# Design review: a nanobody against an SMI1/KNR4 family protein from Mucilaginibacter

Target, the SMI1/KNR4 family protein: MHLIKSITDIINYLKNQLHETDITLYAGATDLEIYEFEISAGVKLPDDIRQFYQFTNGFMSDEDLFRIVPLNELIHSNSLYIAEFLIYSDLWELIINPAENNYYEITCTDKDQNKLVLTTSFFEFIQHFLIGGVFEKDGLYDWTNAIAAKNRK

Starting nanobody (numbered sequentially, not by an antibody scheme): QVQLQESGGGLVQPGSSLRLSCAASGFTFSKYSMAWVRQAPGKGPEWVSSISASERKIWYATSVKGRFSISRDNPSKTLYLQMNSLRPEDSAVYYCARIARDEQGRFVMYRGQGTQVTVSS

Backbone model:
Amino acid sequence: MHLIKSITDIINYLKNQLHETDITLYAGATDLEIYEFEISAGVKLPDDIRQFYQFTNGFMSDEDLFRIVPLNELIHSNSLYIAEFLIYSDLWELIINPAENNYYEITCTDKDQNKLVLTTSFFEFIQHFLIGGVFEKDGLYDWTNAIAAKNRK
Amino acid sequence: QVQLQESGGGLVQPGSSLRLSCAASGFTFSKYSMAWVRQAPGKGPEWVSSISASERKIWYATSVKGRFSISRDNPSKTLYLQMNSLRPEDSAVYYCARIARDEQGRFVMYRGQGTQVTVSS
């Protein structure tokens, strides 16, 4: 089991263990691509998310039908959707708060249209995908259900 | 040319079972994730189930989990959906879909003509 505590740990895992996954990495985002995103979105990328996108401008998994989307695909109307599962099925939103030192949340919307905050740490989001993909034990949906159950208490 | 031909639909009573088949041709079947999508009258499409090329990753929509079972036979280029304990709300046209990527790496669907499933007393 990998001890993952940071986005740097995620990056090192992807560098060293890619052959253990079905993940295809995009090329890292250029400074220009990041600048153009920040202008279009009206926010600056949080430091850990910037570090990740400099390493890889997103990635895809054919087996899990999942993507971390490239910077030029994040902006959708008034929202930033950083990840997707299937065509038209599930989206994960990145919410950046510039007034709070670029504090951010990664959220999803349940079937009743309620917003659920999953994490404030991008590495944790990716870690759950690496452990169980979208649907397996300790994956994204298992984790989401655990958070939802805790919030109902 | 990608060709997907669904069969096995019909009119059945609640609680019945049906097995849908999808014959695929015109592509290397074993290299693609496959899915079942259904569309009821007046509603948008709904993803029902998917199975990865390796068969190791299988997903079910909550509405069908425990009742439906997806499988594939790569040598015969055939996708299956076993539907048990059918309910009236399962009535729809069921489409077989091949999941591919566009030039930007975004997932896209190619689907067949569909087979009608009607669950009515």

All structures and outcomes here were predicted by computation, and none was measured in an assay.

## R to K at position 101

Following the mutation of R to K at position 101, in CDR3, predicted binding to the target was essentially unaltered. Lysine, like arginine, lay against target M60 and formed a salt bridge with target D62, so one cation appeared to stand in for the other. New contacts from binder G105 to target Y26 and from binder F107 to target M60 brought no clear benefit, and the starting design remained the parent.

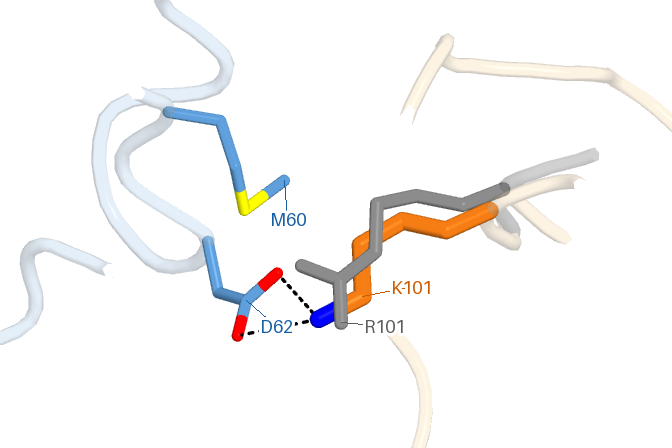
R to K at position 101, with the old side chain in gray, the new one in orange, and target M60 and D62 in blue. Throughout, dashed lines are the polar contacts of just the one model drawn; the text goes by what most predictions agree on, which may be fewer bonds.

## K to Y at position 57

This candidate carried K to Y at position 57, in CDR2, and was predicted to bind far more loosely than the parent. The lysine had rested against target E63 and D64, forming a salt bridge with the latter. The tyrosine version could not be placed reliably on the target, plausibly because a neutral ring was a poor partner for that acidic pair. The lysine stayed.

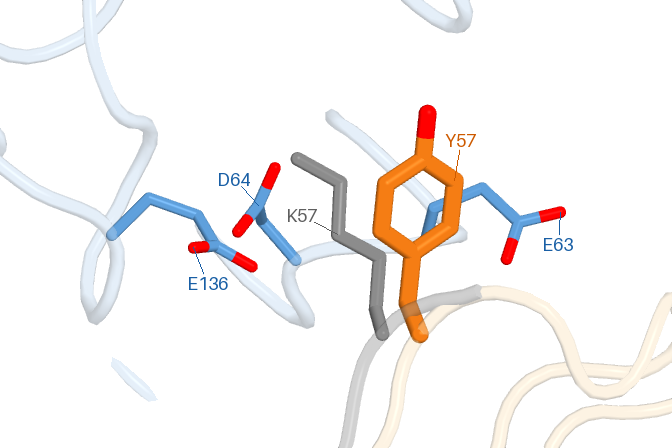
K to Y at position 57, with target E63, D64 and E136.

## V to M at position 108

For V to M at position 108, in CDR3, computed binding stayed about level. Both side chains only grazed target I87, suggesting that a longer hydrophobic group had little to gain at this edge of the interface. The parent was unchanged.

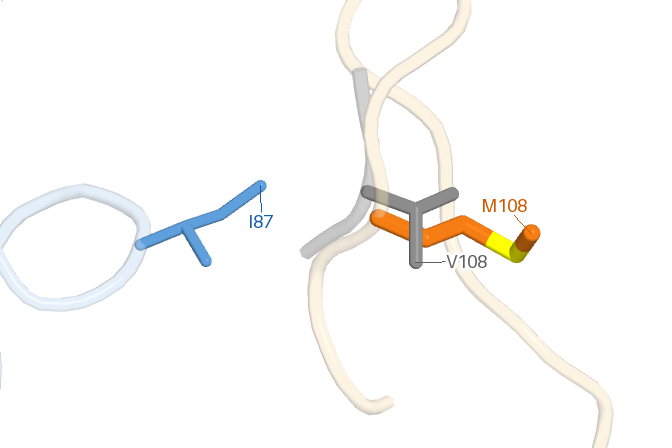
V to M at position 108, with target I87.

## Y to D at position 32

What happened with Y to D at position 32, in CDR1, was that predicted binding went up. Neither residue made a consistent contact with the target. Elsewhere, binder W59 traded target F85 for I87 and Y88, and binder R101 gained a hydrogen bond to the backbone of target S61. The benefit may have been indirect, and the contacts did not establish its cause. This candidate became the parent.

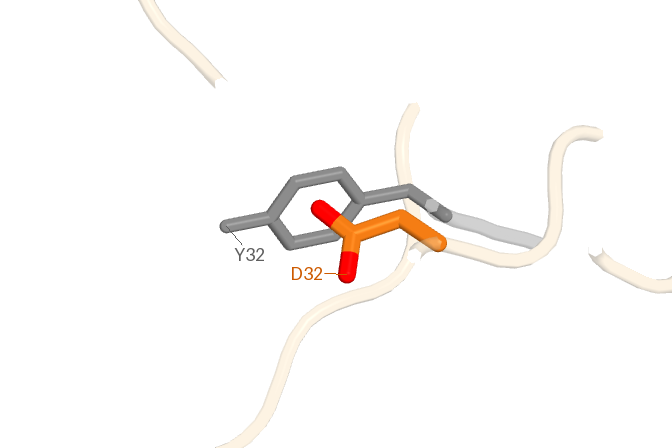
Y to D at position 32, with no target residue near enough to be drawn.

## S to D at position 54

With S to D installed at position 54, in CDR2, the nanobody was expected to be a far inferior binder. The serine had hydrogen bonded to target E63 through both its backbone and its side chain. Aspartate would put a negative charge beside that glutamate, and repulsion may explain why no dependable complex emerged. The mutation was dropped.

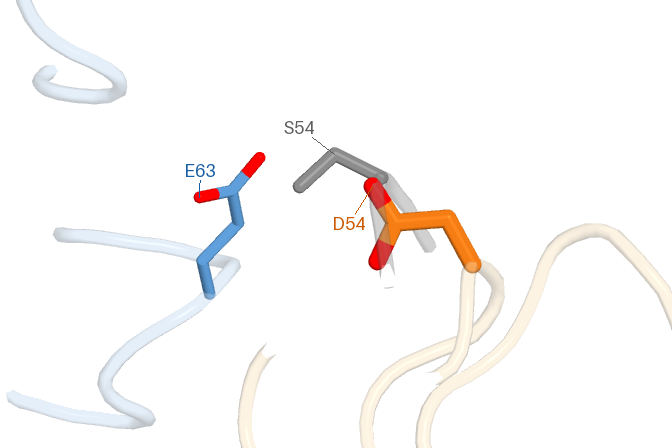
S to D at position 54, with target E63.

## M to S at position 109

Following M to S at position 109, in CDR3, modelled binding was enhanced. The methionine had no lasting contact with the target, and the serine only brushed target I87. Binder S33, however, now met target L65, while binder W59 moved from target I87 and Y88 onto F85 and L86. The hydrogen bond from binder R101 to target S61 disappeared.

The smaller residue may have let the nanobody settle better on the hydrophobic surface. This candidate, which also carried D32, became the parent.

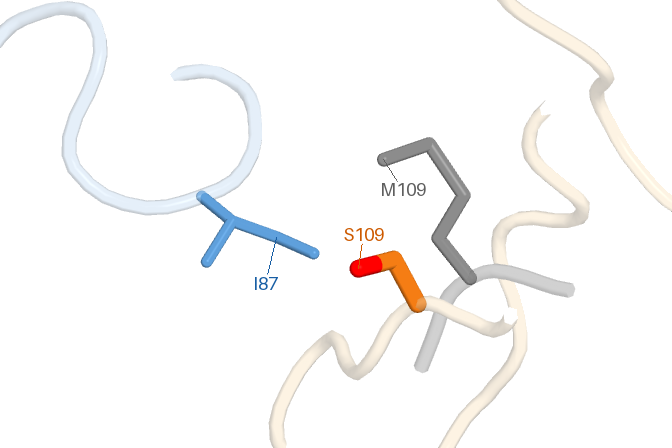
M to S at position 109, with target I87.

## R to K at position 56

The mutation evaluated was R to K at position 56, in CDR2, and the result was predicted to bind about as tightly as the parent. Arginine had skimmed target E63, and lysine skimmed target E63 and E136. With the charge preserved and the contact marginal, there was probably little to change. The arginine was retained.

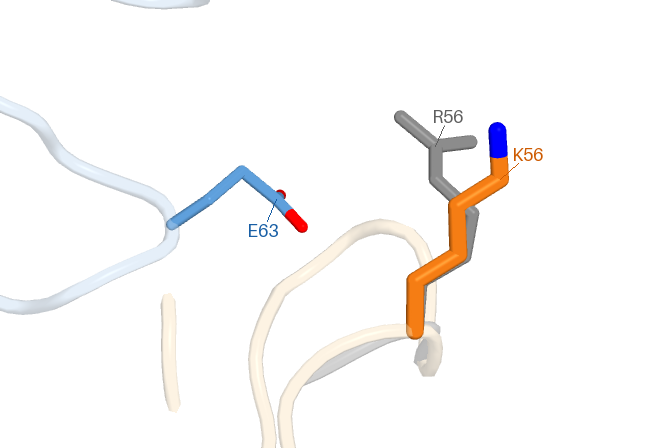
R to K at position 56, with target E63.

## W to F at position 59

For W to F at position 59, in CDR2, predicted binding went down. Phenylalanine kept the tryptophan's partners, target F85, L86 and F135, and binder K57 gained packing against target D64, so the contacts alone did not explain the decline. The smaller ring may have filled this hydrophobic patch less completely. The parent kept its tryptophan.

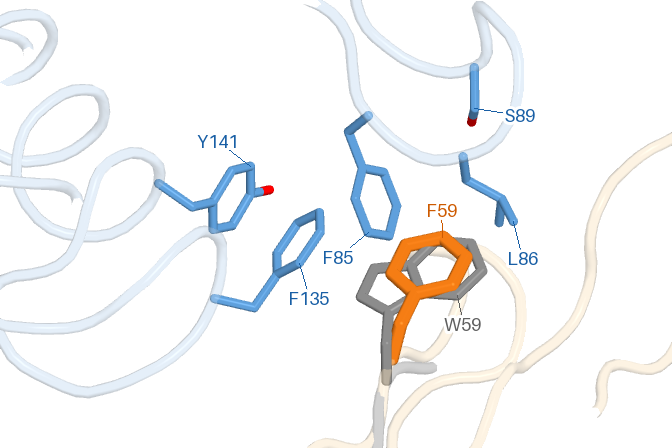
W to F at position 59, with target F85, L86, S89, F135 and Y141.

## S to H at position 52

What followed S to H at position 52, in CDR2, was a steep fall in computed binding. The serine had sat against target E63 and hydrogen bonded to it, whereas the histidine candidate had no well-defined binding mode. An imidazole ring was probably too bulky for so close an approach. The mutation was not kept.

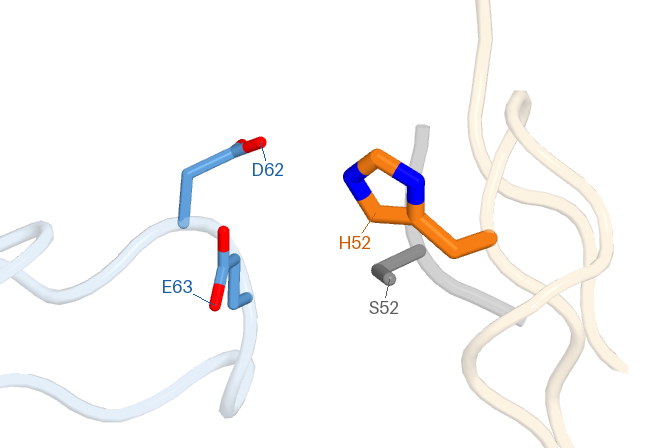
S to H at position 52, with target D62 and E63.

## S to I at position 33

With S to I in place at position 33, in CDR1, the candidate was predicted to be a much poorer binder. The serine had touched target L65 and hydrogen bonded to the backbone of target D62. Isoleucine gave no trustworthy placement. Although it might seem a good match for a leucine, its branched side chain likely needed more room than the site offered. The parent stood.

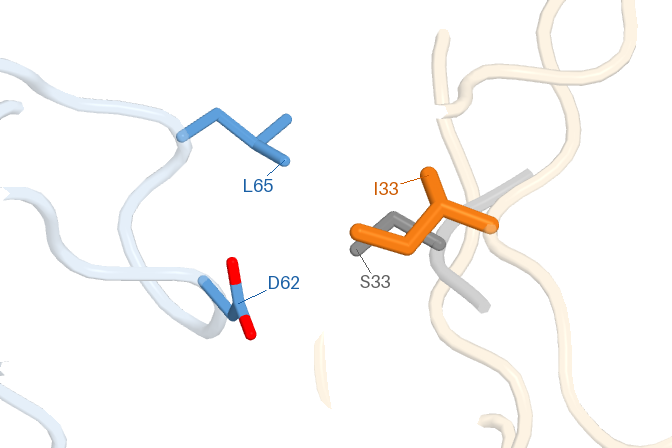
S to I at position 33, with target D62 and L65.

## R to I at position 101

Following R to I at position 101, in CDR3, predicted binding was enhanced. Isoleucine gave up the salt bridge to target D62 but packed against that residue and target M60. Framework residue W47 of the binder gained a hydrogen bond to target S89. Hydrogen bonds were lost between binder S33 and the backbone of target D62, and between the backbone of binder S54 and target E63.

Arginine, lysine and isoleucine all reached target M60, which suggested that nonpolar packing mattered more here than charge. This candidate became the parent, adding I101 to D32 and S109.

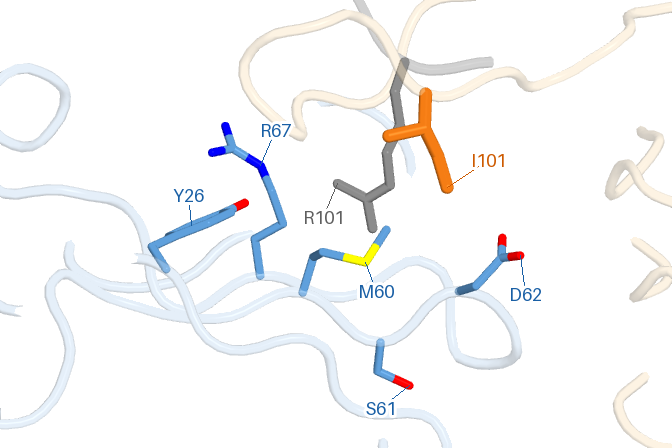
R to I at position 101, with target Y26, M60, S61, D62 and R67.

## R to Q at position 106

This candidate carried R to Q at position 106, in CDR3, and was modelled as a far looser binder than the parent. Arginine had lain along target R67 and E73, whereas glutamine offered only a hydrogen bond to the latter. Binder K57 also lost target E136, and binder I101 lost target D62. The arginine's reach and its positive charge near a glutamate may both have mattered, and it was retained.

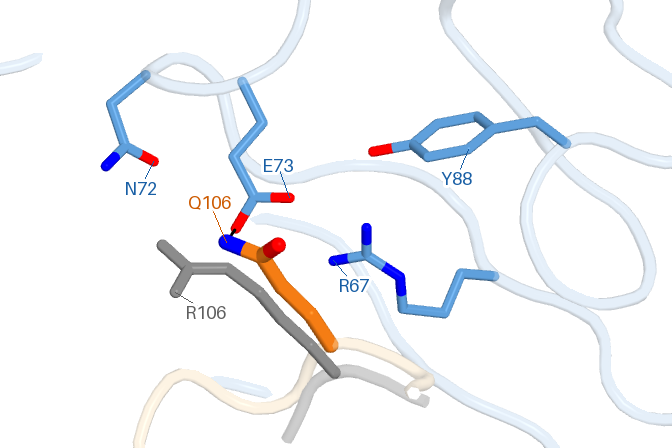
R to Q at position 106, with target R67, N72, E73 and Y88.

## I to Y at position 58

For I to Y at position 58, in CDR2, computed binding dropped sharply. The isoleucine had made only glancing contact with target F135 and E136, too little to explain why tyrosine left no convincing complex. The larger ring might have disturbed its binder neighbours, K57 and W59. The mutation was discarded.

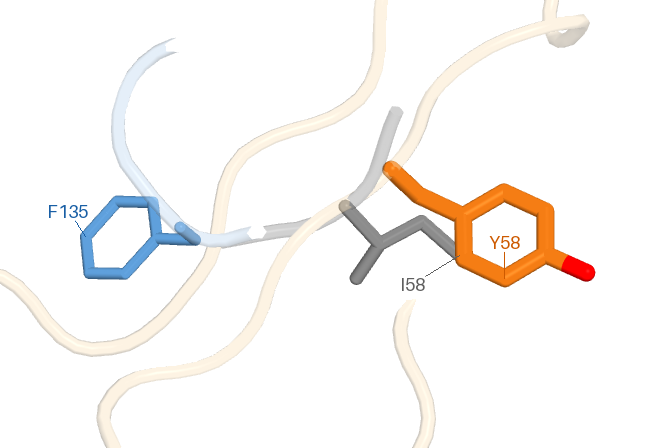
I to Y at position 58, with target F135.

## W to Y at position 59

What happened with W to Y at position 59 was that predicted binding fell a long way. Tyrosine held target F85 and F135 but exchanged target L86 for I87. Binder I99 and F107 picked up target L86, while binder S33, W47 and K57 lost their respective contacts with target L65, S89 and F135.

Both smaller aromatics had thus fallen short of tryptophan, pointing to a need for its broad ring. A hydroxyl among nonpolar residues may have added to the cost, although the two were tested on different parents. The tryptophan stayed.

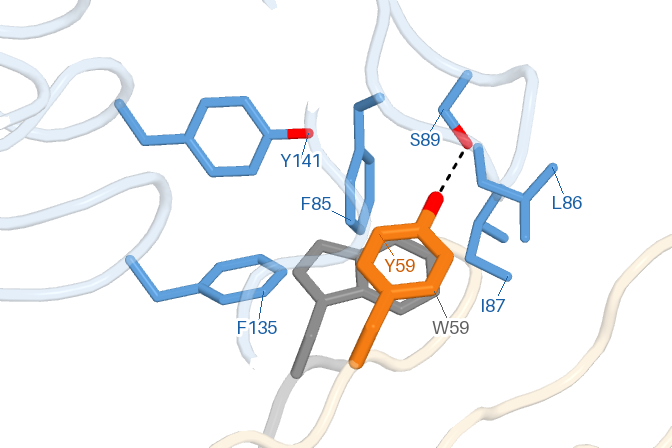
W to Y at position 59, with target F85, L86, I87, S89, F135 and Y141.

## I to L at position 99

With I to L installed at position 99, in CDR3, the nanobody was expected to be a far weaker binder. Isoleucine had packed against target L65, and the leucine candidate could not be positioned with confidence. Since these residues share size and hydrophobic character, the branching of the side chain was the likely difference. The parent was kept.

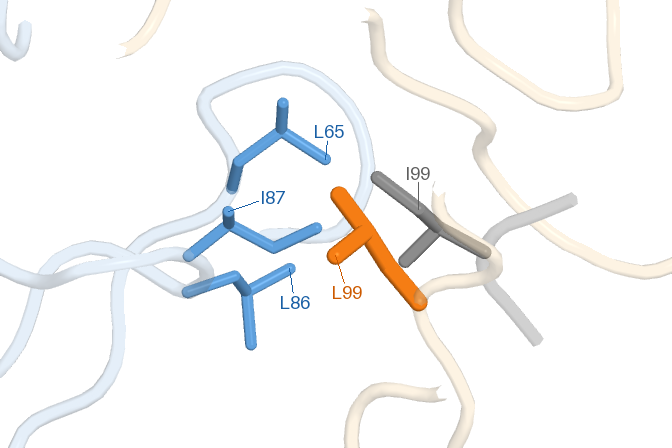
I to L at position 99, with target L65, L86 and I87.

## S to H at position 52, on the I101 parent

Following S to H at position 52, now on the parent carrying I101, predicted binding was greatly reduced. This time a complex could be modelled, in which histidine stayed against target E63 but hydrogen bonded to target D62 instead. Binder S54 also lost its hydrogen bond to target E63. Binder W47 shifted from target I87 and S89 to F85 and F135, and binder I99 gained target L86. These shifts suggested that the ring fitted only by displacing the surrounding interface, and the serine was again retained.

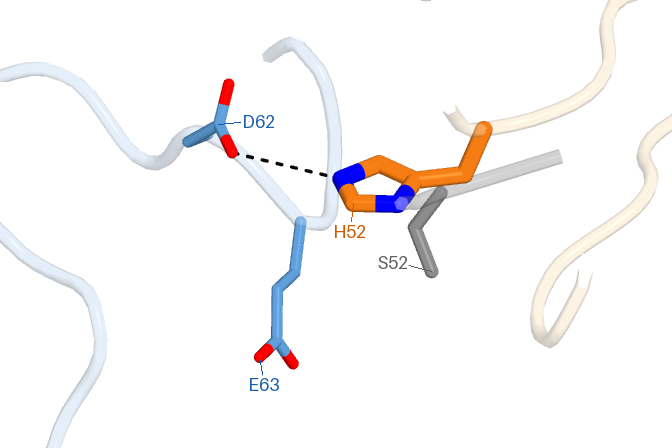
S to H at position 52, shown with target D62 and E63.

## S to F at position 33

The mutation evaluated was S to F at position 33, and the result was predicted to bind much more loosely than the parent. Phenylalanine kept the serine's contact with target L65 and reached target E63. Binder S52, however, lost both its packing and its hydrogen bond with that glutamate, and binder W47 lost its bond to target S89.

The parent's S33 already lacked its hydrogen bond to target D62, so bulk was the likelier problem shared by phenylalanine and isoleucine. The mutation was not carried forward.

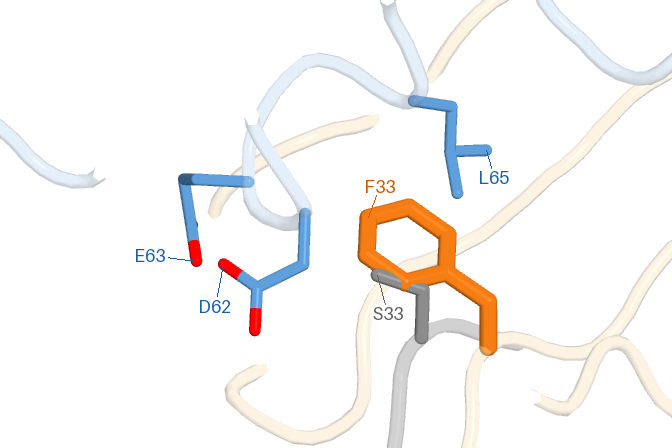
S to F at position 33, with target D62, E63 and L65.

## The resulting design

The best design combined Y to D at position 32, M to S at position 109 and R to I at position 101. It was predicted to bind far better than the starting nanobody, with a confidently modelled interface.

Final sequence: QVQLQESGGGLVQPGSSLRLSCAASGFTFSKDSMAWVRQAPGKGPEWVSSISASERKIWYATSVKGRFSISRDNPSKTLYLQMNSLRPEDSAVYYCARIAIDEQGRFVSYRGQGTQVTVSS

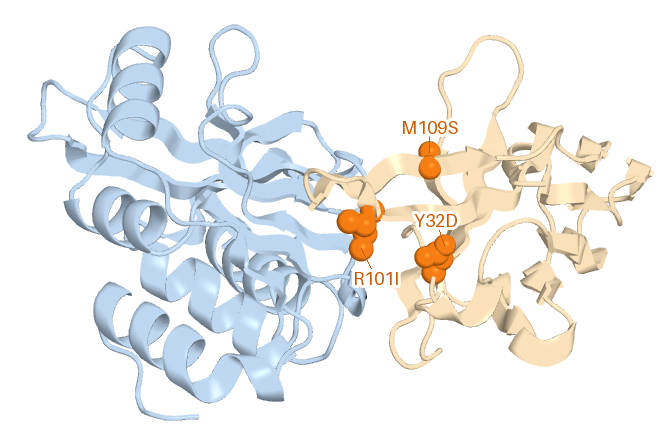
The whole final complex, with the target in pale blue, the binder in pale orange and the side chains that differ from the start as orange spheres.

## What this target wants from a binder

On the target's hydrophobic surface, the predictions favored tryptophan at binder position 59, against target F85, L86 and F135, and isoleucine at 99, against target L65. Even close substitutes did worse. At binder position 101, beside target M60, isoleucine was preferred to a salt-bridging arginine. Binder W47 and F107 also covered this surface, and the backbone of binder G105 bonded to target Y26, but none of these was mutated.

Around the acidic residues, the predictions favored small serines at binder positions 33, 52 and 54, the latter two hydrogen bonding to target E63. They also favored long cations, with binder K57 at target D64 and binder R106 near target E73. Away from the main contacts, binder D32 and S109 helped, probably indirectly, while the mutations tried at 56 and 108 made little difference.

The changes to avoid, by these predictions, were added bulk at binder positions 33, 52 and 58, an acid at 54, neutral replacements at 57 and 106, a smaller ring at 59 and altered branching at 99.